The target is the putative regulatory protein JST12_15005 from Armatimonadota.

Target sequence: MSPILNVGFNNYVVTDKVVALVSSESAPMRRMVQILRKEGKVIDATQGRRTRSVLFTSGDGIVLSAISQETLAKRLTGGDNTVGESEEDEE

Starting antibody Fv, numbered sequentially along each chain: VH: QVQLVESGGGVVKPGGSLRVSCVVSGFTSILQLIHWVRQAPGKGLEWVSSIFLAGNRINYAESVKGRFTISRDNAKNSLYLQMNSLRAEDTAVYYCARVLHLFTVGGDLDPWGQGTLVTVSS VL: QAVVTQPPSVSGAPGQRVIISCTGSGSNIGDDNSVHWYQQLPGTAPKLLIYGNNKRPSGVPDRFSGSKSGTSASLAITGLQAEDEADYYCQSVDDYFIAVFGGGTKLTVL

Folding the sequences together gives this model.
């Protein structure tokens, strides 16, 4: 179990601080991201690419990733955490 | 299954204070979005306050801002609504209610507690 | 913020169909907002009846149905029964996840 999770483009979150990993596709989730961005509570790790997942942390905000929630879940459960943003987010 | 139970209601004079509580049992998560909703006798439902993300996103109805404070004790699975400077129009049954499908439909409330009555009377 | 409007009352005879309307604005009831419905029997807490515009929780009979079009939503009750006499509330959320309730509709079964 890695103490850090690669969320793309050499950005990392502390694994123990991830509370939920959610698809970015639903209307309520898109609205929540918009609200939290206006409040300055978004860490945007997408580098302008399409957001695929939202990570809720135990802190005050969220992390946006261009990596799918499925790929990030595989990394959390012992998958290859050294691969950058590219694995499933373009495929 | 999740249950919500309110307590702490009672009779208080105008200008007084009262704290109502909501205990969440069964299944809990810091990602729950929970609302306080009140209902004056013979009237409709009115949203009062909400809390999300372990207590760091809080909203209040304009009618209660500066007088009411919502807070959360995650260790006790409890929410609190501290009501100060109470007025006659604050007389209501106070419910807590959880958003059931937060990430898919957003905003649907299930379950509700049975409510606790707050009466503000001289 | 924006107001969601319901008729104060509707009535129907047993076996008939009634419709309760719920009208808002684009920020409350629009393409990206869901409408939920609650039944409140006298002396009890509200109970979720319809969520996500048209979905029924387990245990809600299929004679209750919901729909949304534009900035309006509707609750339809068919095969009206005496036990359906209650208050009905529609509810949406605004752009800040604040719950916005309609004023409620008292259903009388004649």
């Amino acid at each position: 179990m890695s103490p850090i999770l690669n969320v793309g483009f050499n950005n990392y979150v502390v694994t123990d601080k991830v509370v939920a990993l959610v698809s970015s596709e639903s209307a309520p989730m898109r609205r929540m991201v918009q609200i939290l961005r206006k409040e300055g509570k978004v860490i945007d790790a997408t580098q302008g690419r399409r957001t695929r997942s939202v990570l809720f942390t135990s802190g005050d905000g969220i992390v946006l990733s261009a990596i799918s929630q499925e790929t990030l879940a595989k990394r959390l459960t012992g998958g290859d955490n050294t691969v950058g943003e590219s694995e499933e987010d373009e495929e | 299954q999740v249950q919500l139970v309110e307590s702490g209601g009672g009779v208080v004079k105008p200008g007084g204070s009262l704290r109502v509580s909501c205990v969440v049992s069964g299944f809990t998560s810091i990602l729950q979005l929970i609302h306080w909703v009140r209902q004056a006798p013979g009237k409709g439902l009115e949203w009062v306050s909400s809390i999300f993300l372990a207590g760091n996103r809080i909203n209040y109805a304009e009618s209660v801002k500066g007088r009411f404070t919502i807070s959360r004790d995650n260790a006790k699975n409890s929410l609190y609504l501290q009501m100060n400077s109470l007025r006659a129009e604050d007389t209501a049954v106070y419910y807590c209610a959880r958003v059931l499908h937060l990430f898919t439909v957003g905003g649907d409330l299930d379950p509700w507690g049975q409510g606790t009555l707050v009466t503000v009377s001289s | 913020q924006a107001v969601v409007t319901q008729p104060p009352s509707v009535s129907g005879a047993p076996g008939q169909r009634v419709i309760i309307s719920c009208t808002g604005s684009g920020s409350n009831i629009g393409d990206d907002n869901s409408v939920h419905w609650y039944q409140q029997l006298p002396g009890t807490a509200p109970k979720l009846l319809i969520y996500g515009n048209n979905k029924r929780p387990s245990g809600v009979p299929d004679r209750f149905s919901g729909s949304k079009s534009g900035t309006s939503a509707s609750l339809a009750i068919t095969g009206l029964q005496a036990e359906d006499e209650a208050d009905y509330y529609c509810q949406s959320v605004d752009d800040y996840f604040i719950a916005v309730f309609g004023g409620g509709t008292k259903l009388t079964v004649l």

All structures and binding outcomes here are computed predictions, and none has been tested by experiment.

The first trial, light F97D in CDR-L3, is predicted to be neutral. The phenylalanine lies against P28, R31, M32 and I35 on a target helix. Aspartate replaces that broad nonpolar surface with a small charged group, but the variant cannot be placed reliably, so the contacts do not explain the tolerance. The starting design remains the incumbent, the best design so far and the one on which each new change is made.

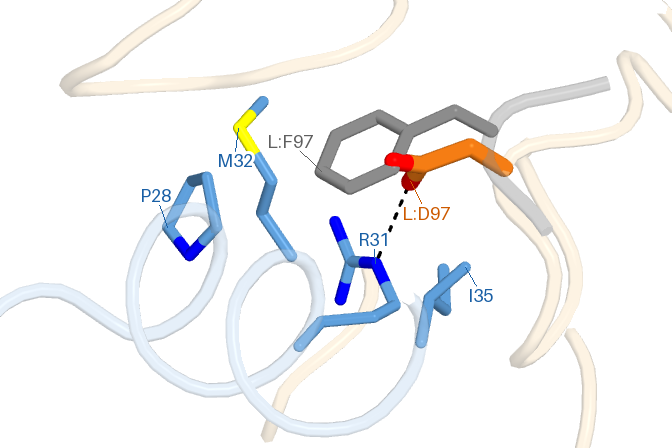
Light F97D is shown with the old side chain in gray, the new one in orange, and target P28, R31, M32 and I35 in blue. Dashes in these pictures mark polar contacts in a single prediction; the text follows the consensus of the predictions, so the two can differ.

Heavy L102V, in CDR-H3, gives a predicted loss. The leucine only grazes target P28, and the position of the valine is uncertain. A shorter, beta-branched side chain may support the shape of the loop less well.

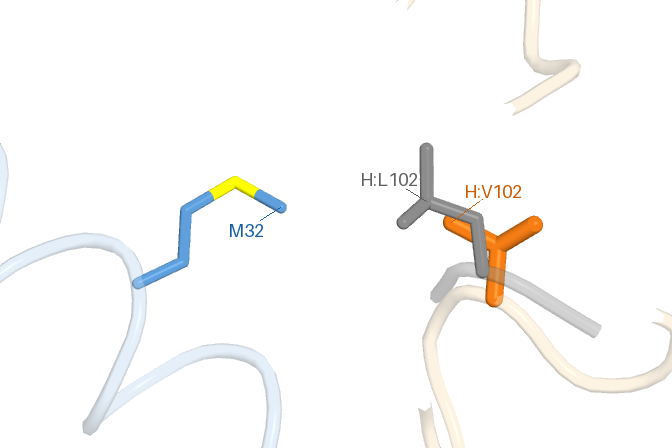
Heavy L102V is shown with target M32.

With heavy L102N, predicted binding is reduced. Asparagine is close to leucine in size but polar, and its contacts cannot be read with confidence. Since valine also loses, both the shape and the nonpolar character of leucine may matter, despite its marginal contact with the target.

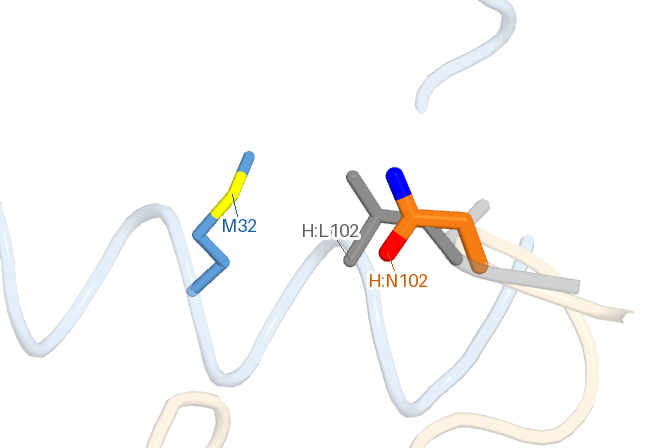
Heavy L102N is shown with target M32.

Heavy L31Y, in CDR-H1, leaves predicted binding unchanged. Leucine rests on V19, A20 and F56 in the target's strands, whereas tyrosine finds no lasting contact, and light D32 also loses touch with target A27. Why these losses carry no apparent cost is unclear. Neutral changes are not carried forward, so leucine stays.

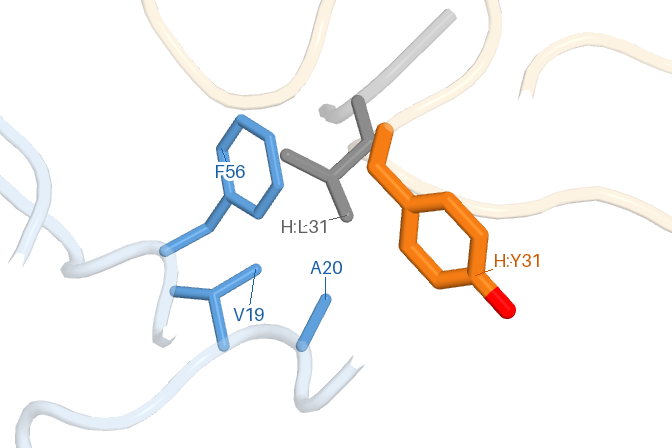
Heavy L31Y appears with target V19, A20 and F56.

Light F97W is predicted to be neutral. A larger aromatic ring could in principle cover the same helical patch of target P28, R31, M32 and I35, but the modelled arrangement is too uncertain to tell whether it does.

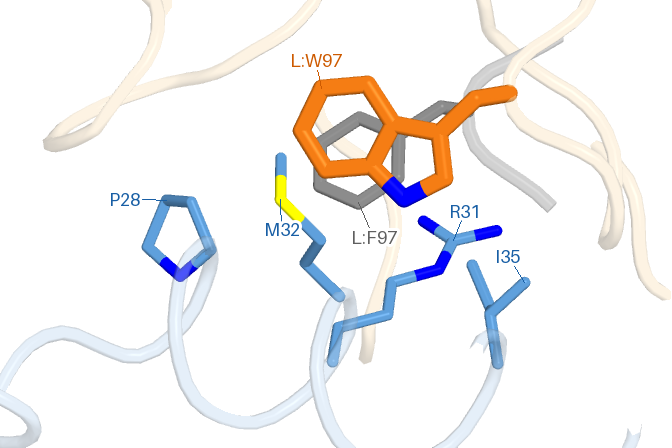
Light F97W appears with target P28, R31, M32 and I35.

Heavy L53F, in CDR-H2, brings neither a predicted gain nor a loss. Leucine touches target F56, while phenylalanine makes no consistent contact with the target. Placing one aromatic residue near another does not ensure that their rings meet.

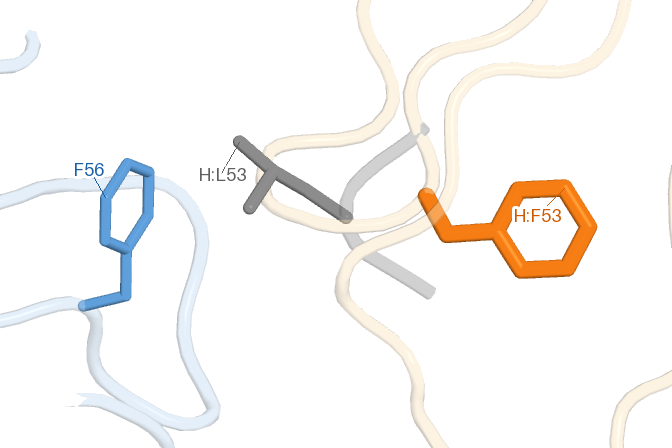
Heavy L53F is drawn with target F56.

For light N33Q, in CDR-L1, predicted binding is unchanged. Both amides merely brush target R31, so the extra methylene of glutamine seems to reach nothing new.

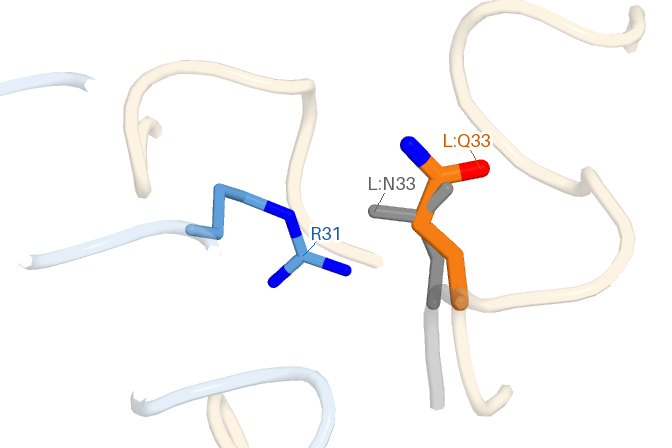
Light N33Q is drawn with target R31.

Light D32G, one position earlier, is predicted to be deleterious. The aspartate sits against target A27, and its backbone forms a hydrogen bond to target R31. The variant has no dependable placement, but glycine removes the side chain and adds flexibility, which may unsettle that backbone bond.

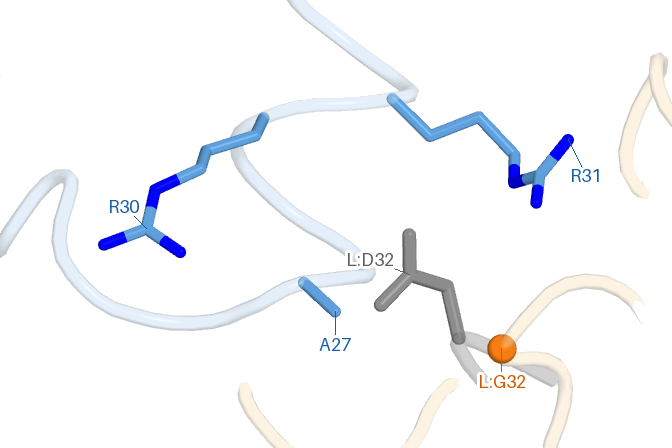
Light D32G is shown with target A27, R30 and R31.

Heavy T104Y, in CDR-H3, produces a predicted loss. Threonine only skims target S26 and P28. A bulky ring may not fit at this edge, although the variant's geometry is too uncertain to establish a clash.

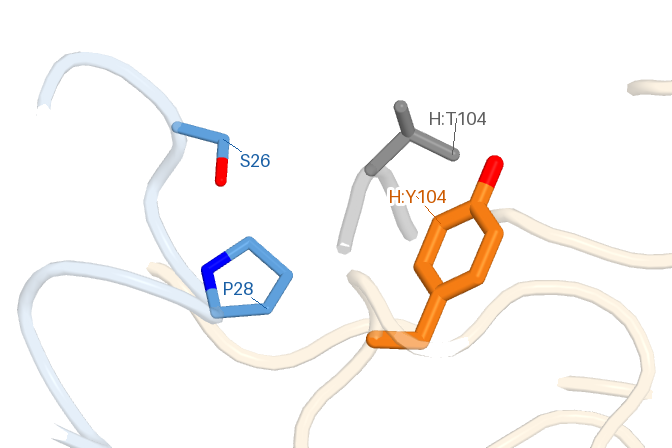
Heavy T104Y is laid onto the earlier design's pose, with target S26 and P28.

Light D32W is predicted to be beneficial. In place of aspartate's contact with target A27 and backbone bond to target R31, tryptophan lies against target P28 and R31. Nearby, light D95 gains both packing and a hydrogen bond from its backbone to that arginine. The flat indole plausibly suits the proline ring and the long arginine side chain. Together with the glycine result, this suggests that the position rewards side-chain surface. The variant becomes the incumbent.

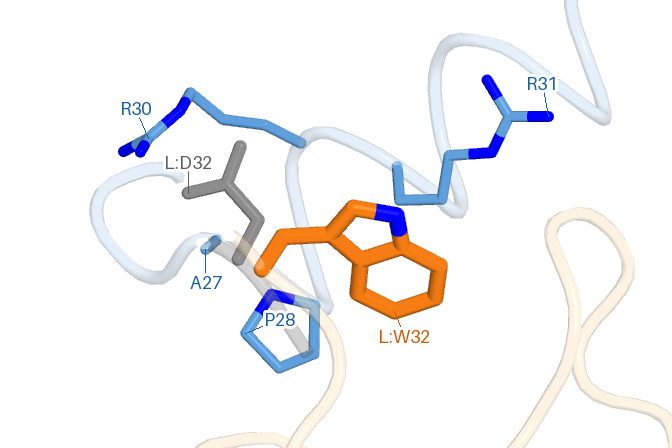
Light D32W is shown with target A27, P28, R30 and R31.

Heavy I30W, in CDR-H1, is neutral in the prediction. Isoleucine and tryptophan both lean on target V19, and the added bulk finds no further partner.

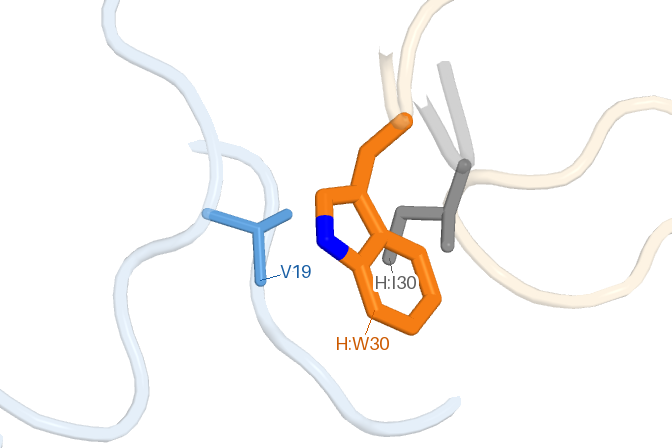
Heavy I30W appears with target V19.

With heavy F103L, in CDR-H3, predicted binding is unchanged. Leucine keeps the hydrogen bond from its backbone to target S26 and the contact with target M29, but gives up the ring's reach to target V22 and F56. Elsewhere, heavy A54 meets target F56, and light D95 loses its backbone bond to target R31. The retained and new contacts may be enough to make up for the smaller side chain.

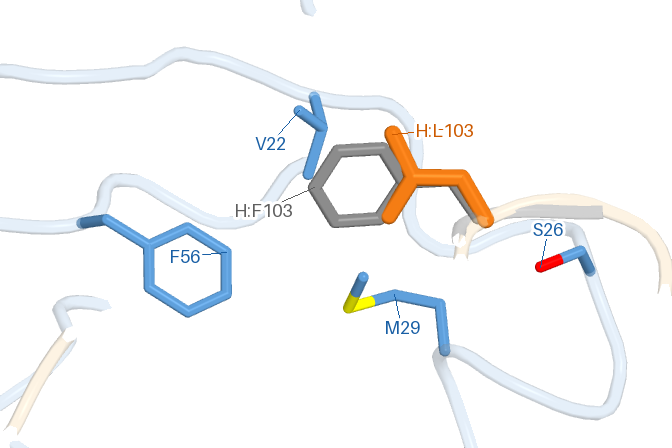
Heavy F103L appears with target V22, S26, M29 and F56.

Heavy L31I is predicted to be neutral. Isoleucine keeps leucine's contacts with target A20 and F56 but not the one with V19. As tyrosine is also tolerated, the exact fit here seems to matter little.

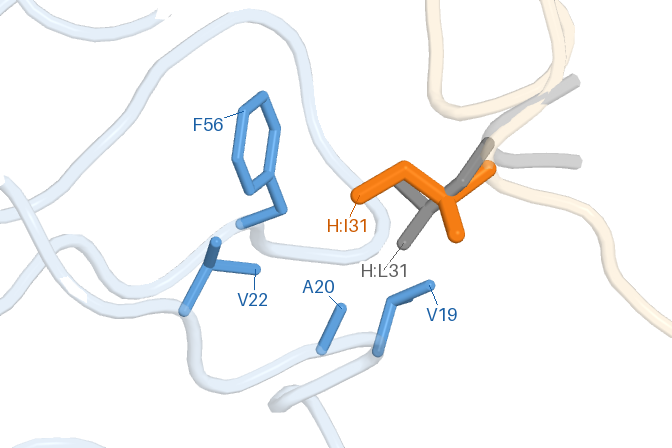
Heavy L31I is drawn with target V19, A20, V22 and F56.

Light D95L, in CDR-L3, gives a large predicted loss. The aspartate lies against target R31 and hydrogen-bonds to it through its own backbone, while the leucine variant cannot be positioned with confidence. A likely reason is that a negative charge complements the arginine in a way that a hydrocarbon cannot, though an effect on loop shape is also possible.

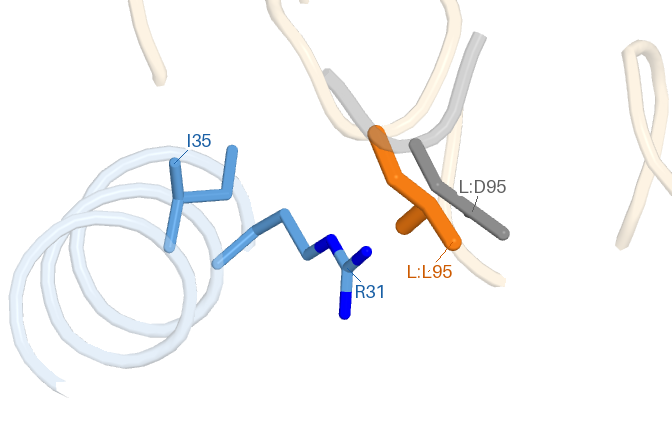
Light D95L is laid onto the earlier design's pose, with target R31 and I35.

Heavy A54Y, in CDR-H2, gives a large predicted gain. Alanine has no persistent contact, whereas tyrosine settles against target F56, T57, D60 and I62 and forms hydrogen bonds to the target backbone at T57 and G61. Its chemistry appears well matched to these strands and the loop between them, with a ring to cover surface and a hydroxyl to meet exposed backbone groups. Other contacts shift too: heavy F103 trades target V22 for M32, light W32 adds target A27, and heavy L31 lets go of target A20. The change joins light D32W in the incumbent.

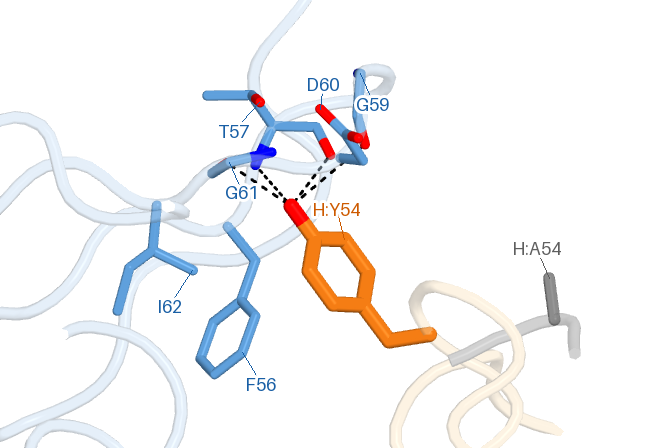
Heavy A54Y is shown with the old binder laid onto the new pose, alongside target F56, T57, G59, D60, G61 and I62.

With heavy G55N, at the adjacent position, predicted binding is improved. Glycine makes only glancing contact with target K41. Asparagine instead rests against target D60, and heavy F103 regains target V22. A small polar amide is a reasonable neighbour for an acidic loop residue and may extend the patch around heavy Y54, although it shows no hydrogen bond to the target. This change is also carried into the incumbent.

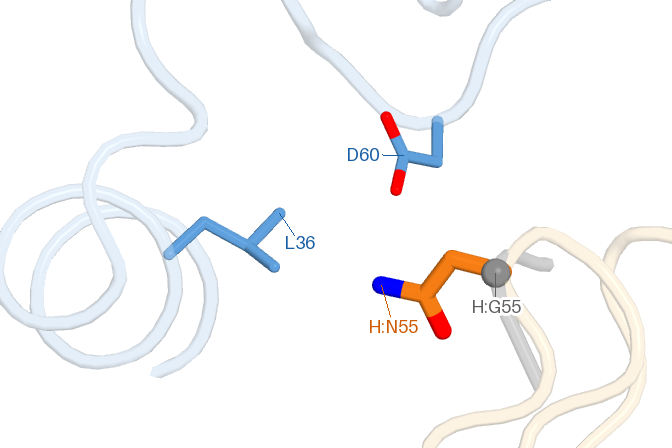
Heavy G55N is shown with target L36 and D60.

Heavy T104E leaves predicted binding unchanged. Threonine lightly touches target S26 and P28, and glutamate only the latter. Heavy Y54 loses a hydrogen bond that it makes in the incumbent to the backbone of target G59, and heavy F103 loses target V22, without evident cost. The flexible glutamate may be easier to accommodate here than tyrosine, but threonine stays.

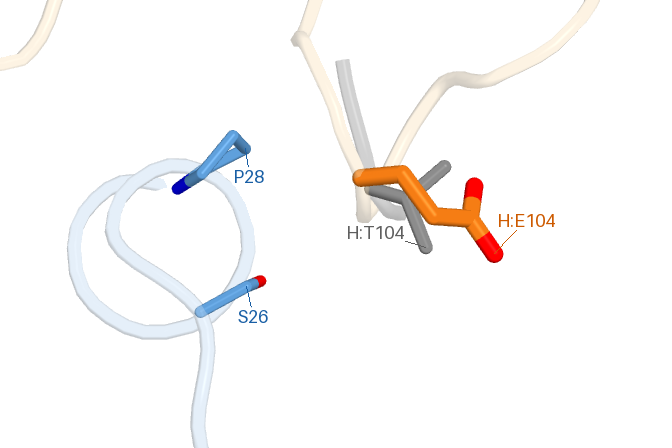
Heavy T104E appears with target S26 and P28.

Light F97K is predicted to be strongly deleterious. Lysine forms a salt bridge with target E39 but abandons the ring's contacts with target P28, R31, M32 and I35. Light D95 picks up target I35 and light Y96 picks up target M32, yet heavy R57 loses target I35, and light W32 comes away from target A27 and P28. The new charge pair apparently cannot repay this disruption along the helix. Loss of the ring alone is an incomplete explanation, because aspartate is neutral in the starting design. The positive charge or the changes adopted since may account for the difference.

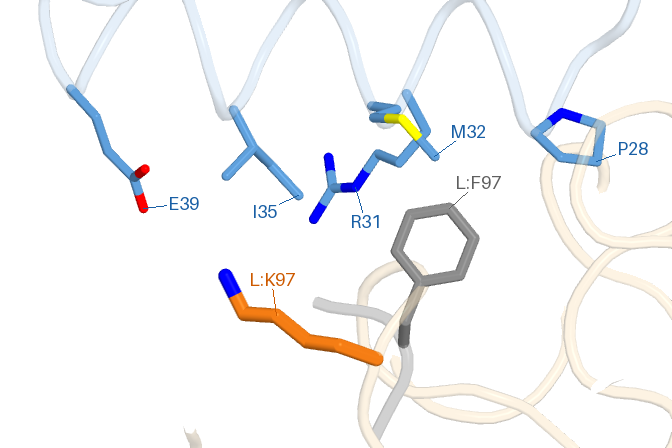
Light F97K appears with target P28, R31, M32, I35 and E39.

The best design overall combines light D32W with heavy A54Y/G55N. Its predicted binding is greatly improved over the start, and its interface is modelled with moderate confidence.

Final sequence: VH: QVQLVESGGGVVKPGGSLRVSCVVSGFTSILQLIHWVRQAPGKGLEWVSSIFLYNNRINYAESVKGRFTISRDNAKNSLYLQMNSLRAEDTAVYYCARVLHLFTVGGDLDPWGQGTLVTVSS VL: QAVVTQPPSVSGAPGQRVIISCTGSGSNIGDWNSVHWYQQLPGTAPKLLIYGNNKRPSGVPDRFSGSKSGTSASLAITGLQAEDEADYYCQSVDDYFIAVFGGGTKLTVL

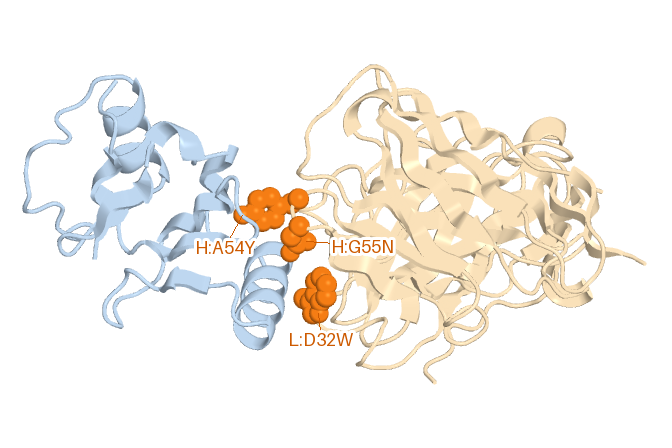
The whole final complex is shown with the target in pale blue, the binder in pale orange, and the side chains of light D32W and heavy A54Y/G55N as orange spheres.

The predictions favor a binder that covers both the target's helix and its neighbouring strands. On the strand side, they most clearly favor tyrosine at heavy 54, with its ring against target F56 and hydrogen bonds to the target backbone at T57, G59 and G61. Asparagine at heavy 55 adds contact with target D60. Nonpolar side chains at heavy 30, 31 and 103 cover target V19, A20, V22, M29 and F56, with some latitude in size.

Along the helix, the predictions favor tryptophan at light 32, over target A27, P28 and R31, and aspartate at light 95, which forms a salt bridge with target R31 in the final model. Light F97 spans the helix face, flanked by light Y96 on target I35 and heavy F52 on target M32, while heavy R57 pairs with target E39. The roles of light Y96, heavy F52 and heavy R57 rest on modelled contacts alone.

The changes to avoid, according to the predictions, are above all leucine at light 95 and lysine at light 97, followed by glycine at light 32, valine or asparagine in place of heavy L102, and tyrosine at heavy 104. Extra aromatic bulk is favored only where it finds new target surface to meet.